# Nanobody variants against a HigA family antidote protein

The target was a bacterial HigA family addiction module antidote protein, the antitoxin of a toxin–antitoxin pair. The site examined comprised helical residues V10, E14, Y15, P18, M19, F59, F65, G68, L69, E72, C73 and R76, and loop residues I5, G60, Q61 and S62.

Target sequence: MDDPITPGEVLLEEYLKPMGVSQNAMARAIGVAPGVINEIVCDRRSITLVLSIRFGAFFGQSDDFWHGLQVECDFRKLAREKKRLTDSIRPASTLGRIKDTS

Starting nanobody: QVKLQESGGGLVQPGESLTLSCAVSVRLDDLVRVGWYRQAPGKQREMVASIIARRFLRYLDSVKGRFTVSRDNTKNTVKLQMNSLKPEDTAIYYCNAERIYNGQLNGYWGQGTQVTVSS

Backbone model:
């Protein structure tokens, strides 16, 4: 119950099952290879922007809906590793001012 | 089937706050997505804030940190707290919801409420 919900879990449990749409039917409808939807459902494949556009067209949602969900879930997964990823990183403020030339 | 009624719009000065409310005619837990869109004159309607699967919050980049979307299950309403309002936030704000019922995904819209931030 404490693990972050994945985009694949949302897709399966909140959309496909209540709609009565199989994973294979969705794959055919959006023009992706067999098994792509299952890989997303099983959290073995991330929802890219291209997939998000296809999902949005399928469900009648914005192009970035599913990709945004993927990004949010990715941040939640990495929250447990944040200390390890950042322990040795010094903030820019400790090195002097960094100029923004862009 | 699903009726959405917005309220709380009005005229305010820059920097002020408003709270929009959306009364929903079905249980909030029956909605897979609920949120707020806005449309300024001559522009396309854009997502402002969404609650997805009762738990994921998404915001338009330009309103992050200023706007907060939330649910009030006691009053069966969805709220948008809008702080630090700017003239560019002037728009008609629409409540929007999606529900899956009898195997069909359906979208619903309210009538909209005007928010005007004077310059």
């Amino acid at each position: 119950m404490d693990d972050p919900i994945t985009p694949g879990e949302v897709l399966l449990e909140e959309y496909l099952k209540p709609m009565g749409v199989s994973q294979n039917a969705m794959a055919r409808a959006i023009g992706v290879a067999p098994g792509v939807i299952n890989e997303i459902v099983c959290d073995r494949r991330s929802i890219t922007l291209v997939l998000s556009i296809r999902f949005g067209a399928f469900f009648g949602q914005s192009d970035d809906f599913w990709h945004g969900l993927q990004v949010e879930c990715d941040f939640r997964k990495l929250a447990r590793e944040k200390k390890r990823l950042t322990d040795s990183i010094r903030p820019a403020s400790t090195l002097g001012r960094i100029k923004d030339t862009s | 089937q699903v009726k959405l009624q917005e309220s709380g719009g009005g005229l305010v000065q820059p920097g002020e706050s408003l709270t929009l409310s959306c009364a929903v005619s079905v249980r909030l837990d029956d909605l897979v997505r609920v949120g707020w869109y806005r449309q300024a004159p001559g522009k396309q309607r854009e997502m402002v804030a969404s609650i997805i699967a009762r738990r994921f919050l998404r915001y338009l980049d330009s309103v992050k940190g200023r706007f907060t979307v939330s649910r009030d299950n006691t009053k069966n309403t969805v709220k948008l707290q809008m702080n630090s309002l700017k003239p560019e936030d002037t728009a008609i704000y629409y409540c929007n919801a999606e529900r899956i019922y009898n195997g069909q995904l359906n979208g619903y819209w309210g009538q909209g409420t005007q928010v005007t931030v004077s310059s």

All structures and effects were predicted, and no binding measurements were used. Numbering is sequential along each chain, without an antibody scheme. Replaced residues belong to the binder, and the residues they contact belong to the target.

## R33->W, R54->S and G103->F

These replacements fell in CDR1, CDR2 and CDR3, respectively. The starting design had no reliable pose, so its contacts were unknown. Predicted binding was weaker. The variant also lacked a reliable pose, leaving the decline unexplained.

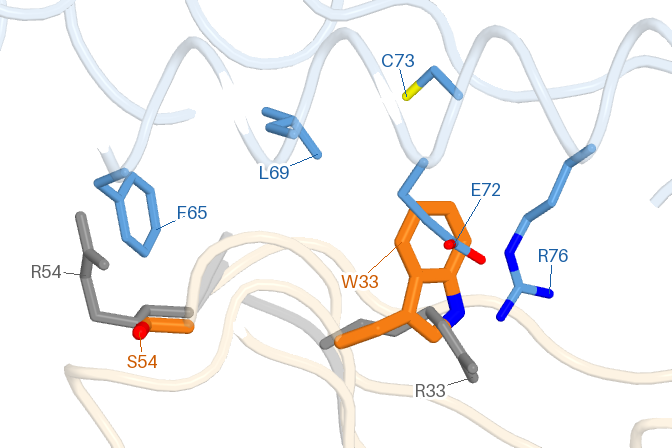
R33->W and R54->S near target F65, L69 and E72, with the old binder laid onto the new pose (old side chains gray, new orange, target residues blue). Dashes in these pictures mark polar contacts in a single prediction; the text counts only contacts that most of the models share.

## V32->T and F56->L

V32 in CDR1 and F56 in CDR2 likewise had no assignable contacts. The variant was a far better predicted binder and became the best design so far. A defined pose emerged, with T32 against target E14 and Y15, and L56 against L69 and R76. Threonine's hydroxyl may suit its polar neighbors and leucine may fit more easily than a ring, but their contributions were not separated.

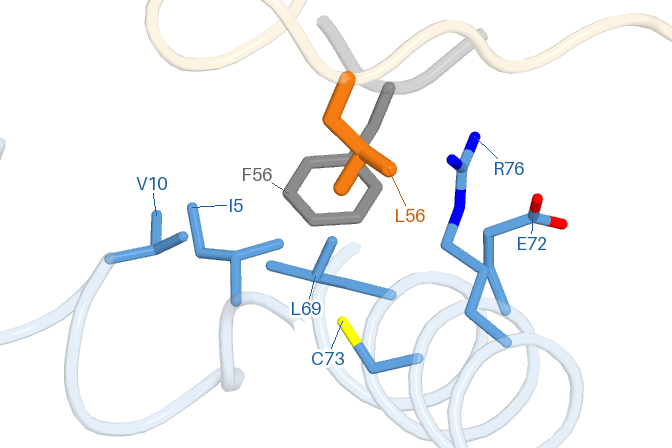
F56->L beside target I5, V10, L69 and R76.

## R58->L and E98->G

R58 in CDR2 rested on target G68, while E98 in CDR3 hydrogen-bonded to Y15 and Q61. The pair was expected to hurt greatly. No dependable pose remained, possibly because glycine could not supply glutamate's hydrogen bonds.

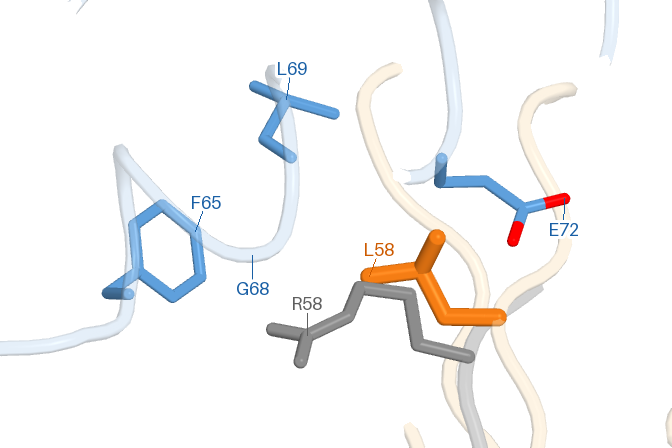
R58->L near target F65, G68, L69 and E72.

## L57->I, R58->E and L105->F

In CDR2, L57 grazed target E72 and R76, and R58 lay against G68. In CDR3, L105 contacted Y15, M19 and F59. Predicted binding was much weaker, and the pose became uncertain. Placing a glutamate near target E72 may have caused repulsion, although no replacement was isolated.

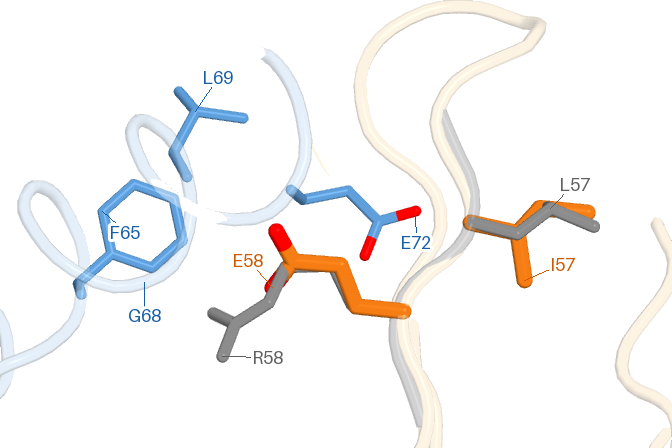
R58->E and L57->I near target G68 and E72, with the variant laid onto the earlier pose.

## R33->Q, I52->V and R58->L

R33 in CDR1 and I52 in CDR2 both touched target F65, and R58 touched G68. The combination was computed to be favorable and was carried forward. Q33 and V52 stayed against F65, while L58 spread across F65, G68, L69 and E72. Leucine plausibly suited this largely nonpolar helical surface. Its presence here also suggested that E98->G had driven the earlier loss.

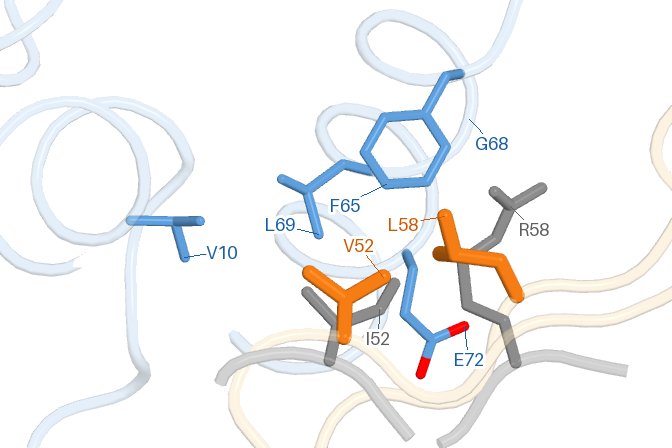
R58->L and I52->V beside target F65, G68, L69 and E72.

## T32->V and L56->F

T32 lay against target E14 and Y15, and L56 against I5, L69 and R76. Restoring the starting residues gave a poorer predicted binder. V32 kept the same partners, F56 additionally reached V10, E72 and C73, and binder V52 gained L69, while binder L58 lost E72. Broader contact thus brought no advantage, perhaps because the ring fitted awkwardly or the hydroxyl was missed.

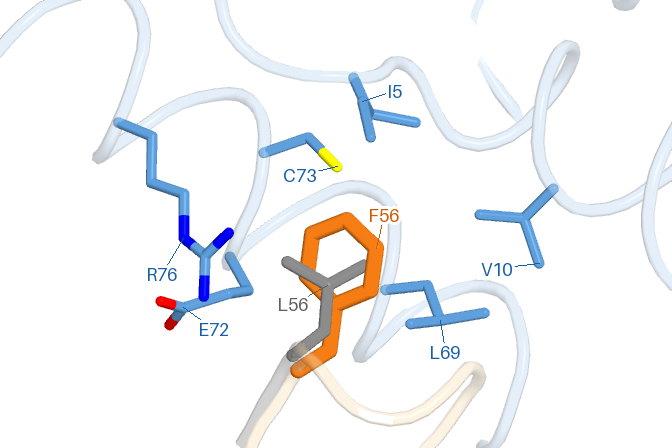
L56->F among target I5, V10, L69, E72, C73 and R76.

## R55->Q and L58->F

In CDR2, R55 leaned on target I5, and L58 covered F65, G68, L69 and E72. These replacements were predicted to be very harmful. Q55 still met I5, but F58 retained only L69 and E72. Binder E98 also lost its hydrogen bond to Y15 and its packing against Q61, suggesting that the bulkier ring may have shifted the nanobody.

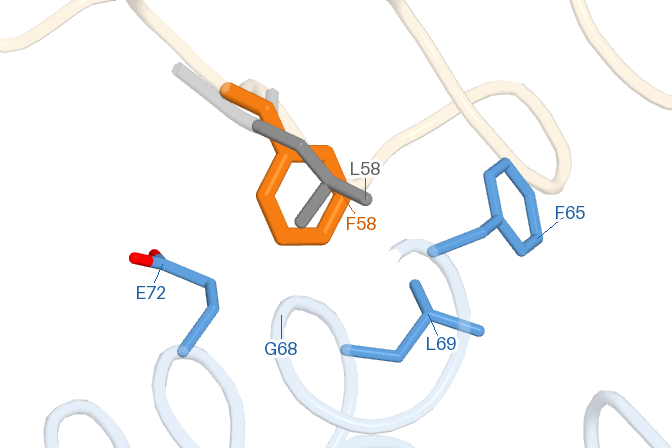
L58->F near target F65, G68, L69 and E72.

## L56->F and E98->S

L56 contacted target I5, L69 and R76, while E98 hydrogen-bonded to Y15 and Q61. Predicted binding weakened. F56 added V10 and C73, but S98 made no lasting contact. Serine was probably too short to reach glutamate's partners, though the ring may also have contributed.

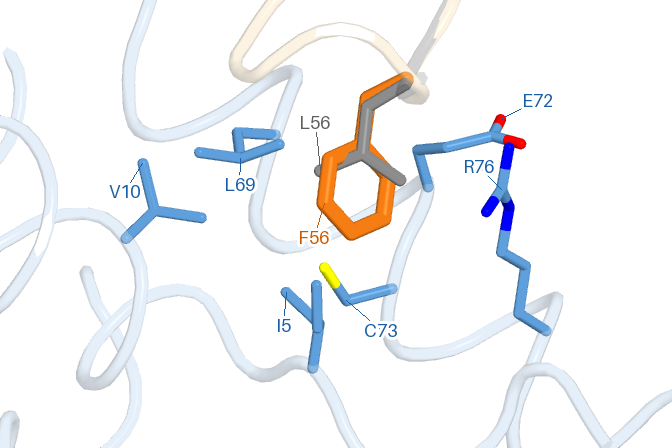
L56->F beside target I5, V10, L69, C73 and R76.

## L56->Q, L58->Q and E98->R

Both leucines lay against the target helix bearing L69, and E98 bonded to Y15 and Q61. The variant was a much poorer predicted binder, with no trustworthy pose. It probably suffered from combining polar replacements at hydrophobic contacts with a charge reversal that removed a hydrogen-bond acceptor.

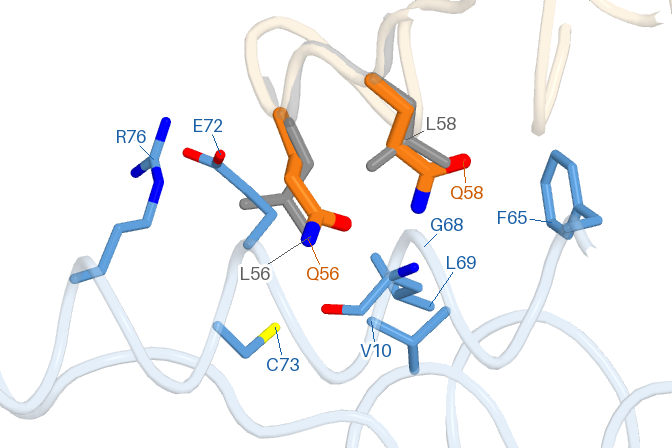
L56->Q and L58->Q near target F65, L69 and R76, with the variant laid onto the earlier pose.

## A53->Y and R54->V

Both CDR2 residues engaged target E14, A53 by packing and R54 through a salt bridge. The change was computed to be highly unfavorable, and no pose could be assigned with confidence. Valine could not pair with the carboxylate, and tyrosine may have been too bulky.

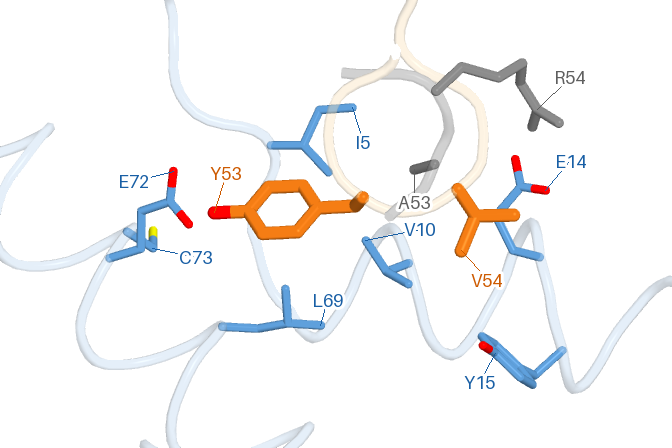
A53->Y and R54->V near target I5, V10, E14 and Y15.

## L105->F and G107->Q

In CDR3, L105 sat against target Y15, M19 and F59, whereas G107 had no persistent contact. Predicted binding was stronger, making this the best design so far. F105 kept leucine's partners, and Q107 hydrogen-bonded to the G60 backbone. Either the new bond or a ring suited to aromatic and methionine neighbors could have explained the gain. L105->F therefore seemed an unlikely cause of the earlier loss of pose.

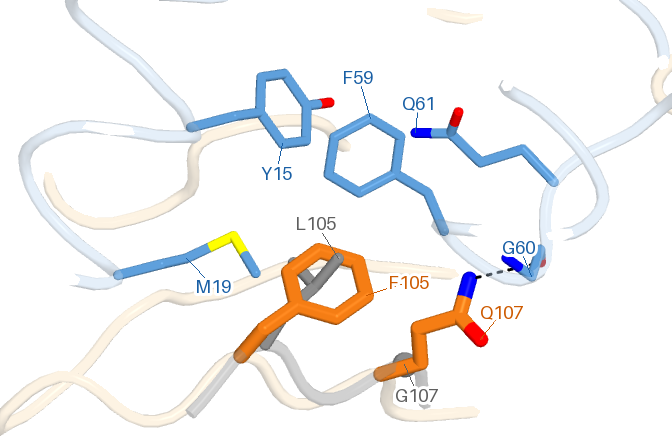
L105->F and G107->Q beside target Y15, M19, F59 and G60.

## T32->S, S50->N and L57->M

T32 rested on target E14 and Y15. In CDR2, S50 only brushed F65, and L57 only brushed E72. The replacements were expected to hurt substantially. S32 made just marginal contact with E14 and Y15, while N50 and M57 remained peripheral. Losing threonine's methyl group may have loosened the packing.

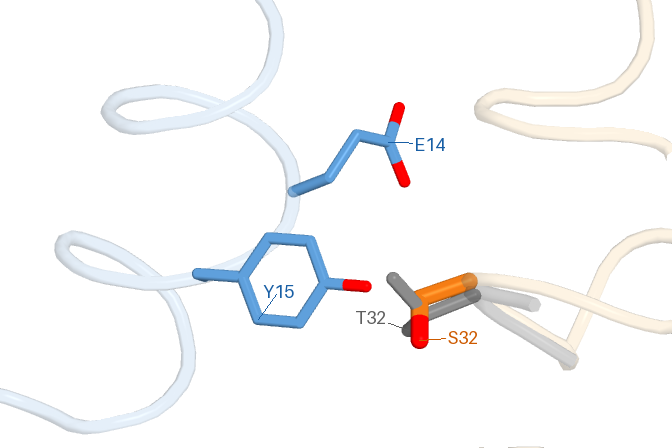
T32->S beside target E14 and Y15.

## L56->F, F105->N and Q107->N

L56 touched target I5, L69 and R76, F105 touched Y15, M19 and F59, and Q107 bonded to G60. Predicted binding was far weaker. F56 again spread more widely. N105 kept M19 and bonded to the F59 backbone but gave up the aromatic packing, and the shorter N107 only skimmed F59 and G60. Binder R54 also lost its salt bridge. These losses apparently outweighed the gains, which included binder L58 meeting G68 and binder E98 packing against Y15.

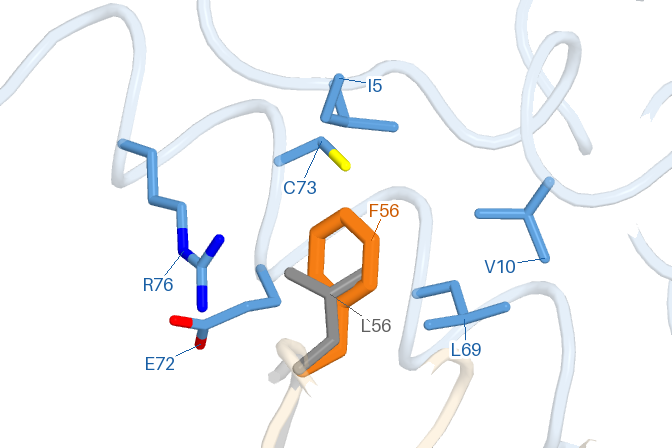
L56->F among target I5, V10, L69, E72, C73 and R76.

## A53->K and L56->I

A53 sat against target E14, and L56 against I5, L69 and R76. The pair was predicted to be harmful. K53 reached I5 and formed a salt bridge with E14, but binder R54 lost its own, so lysine seemingly just displaced arginine. I56, which branches closer to the backbone, no longer reached R76.

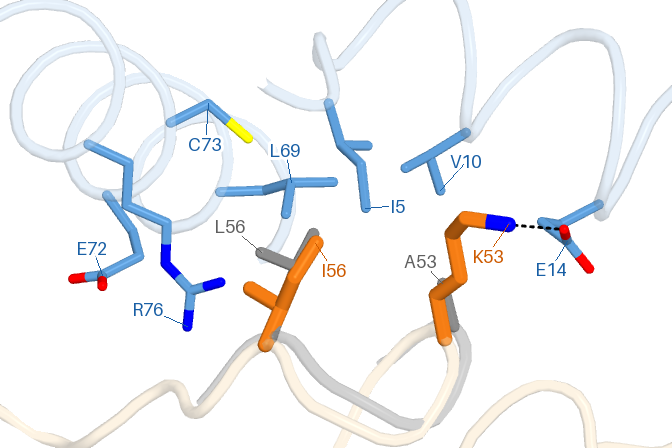
L56->I and A53->K near target I5, E14, L69 and R76.

## T32->Y, L56->E and I100->H

T32 contacted target E14 and Y15, and L56 contacted I5, L69 and R76. In CDR3, I100 lay on Y15, P18 and M19. The result was a far poorer predicted binder without a credible pose. Crowding at position 32 and polar groups at the hydrophobic contacts were both plausible causes.

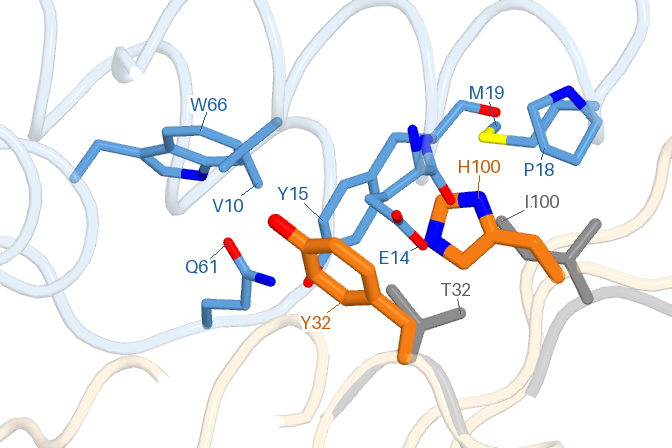
I100->H and T32->Y near target E14, Y15, P18 and M19, with the variant laid onto the earlier pose.

## T32->F, Q33->E and F105->Y

T32 adjoined target E14 and Y15, Q33 adjoined F65, and F105 adjoined Y15, M19 and F59. This set was computed to be strongly unfavorable and left the pose unresolved. A ring at position 32 may again have been too large, although the added charge and hydroxyl could also have been costly.

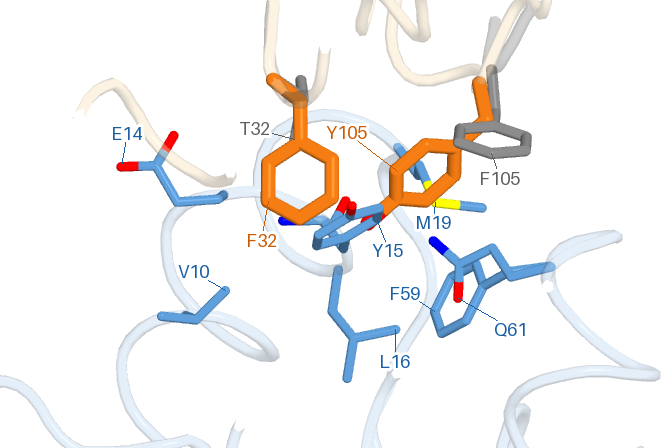
F105->Y and T32->F near target E14, Y15, M19 and F59, with the variant laid onto the earlier pose.

## What the target wants from a binder

The best design overall carried V32->T, R33->Q, I52->V, F56->L, R58->L, L105->F and G107->Q. Its predicted binding was far stronger than that of the start, and its interface was modelled with confidence.

Final sequence: QVKLQESGGGLVQPGESLTLSCAVSVRLDDLTQVGWYRQAPGKQREMVASIVARRLLLYLDSVKGRFTVSRDNTKNTVKLQMNSLKPEDTAIYYCNAERIYNGQFNQYWGQGTQVTVSS

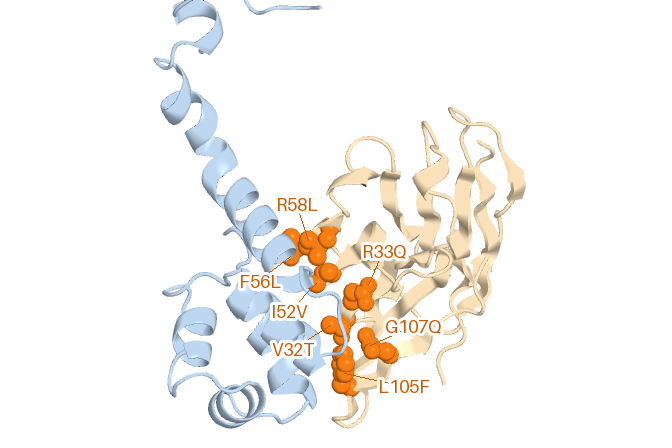
The final complex, with the target pale blue, the binder pale orange and side chains that differ from the start as orange spheres.

The predictions favored nonpolar binder side chains on two target surfaces. On one, L56 met target I5, L69 and R76, L58 met F65 and L69, and V52 joined the neutral Q33 against F65. On the other, I100 and the aromatic F105 covered target Y15, P18, M19 and F59. Compact residues, T32 and A53, suited the space beside target E14.

The favored polar contacts relied on long binder side chains: positively charged R54 paired with target E14, E98 bonded to Y15 and Q61, and Q107 reached the G60 backbone. Binder R55 added packing against I5 and a backbone hydrogen bond to R76.

Because replacements were always combined, individual preferences remained inferences. The predictions argued against rings at binder positions 32, 53, 56 and 58, polar or charged groups at 56, 58, 100 and 105, and shorter side chains at 32, 54, 98 and 107. They favored preserving the polar contacts over simply touching more of the target.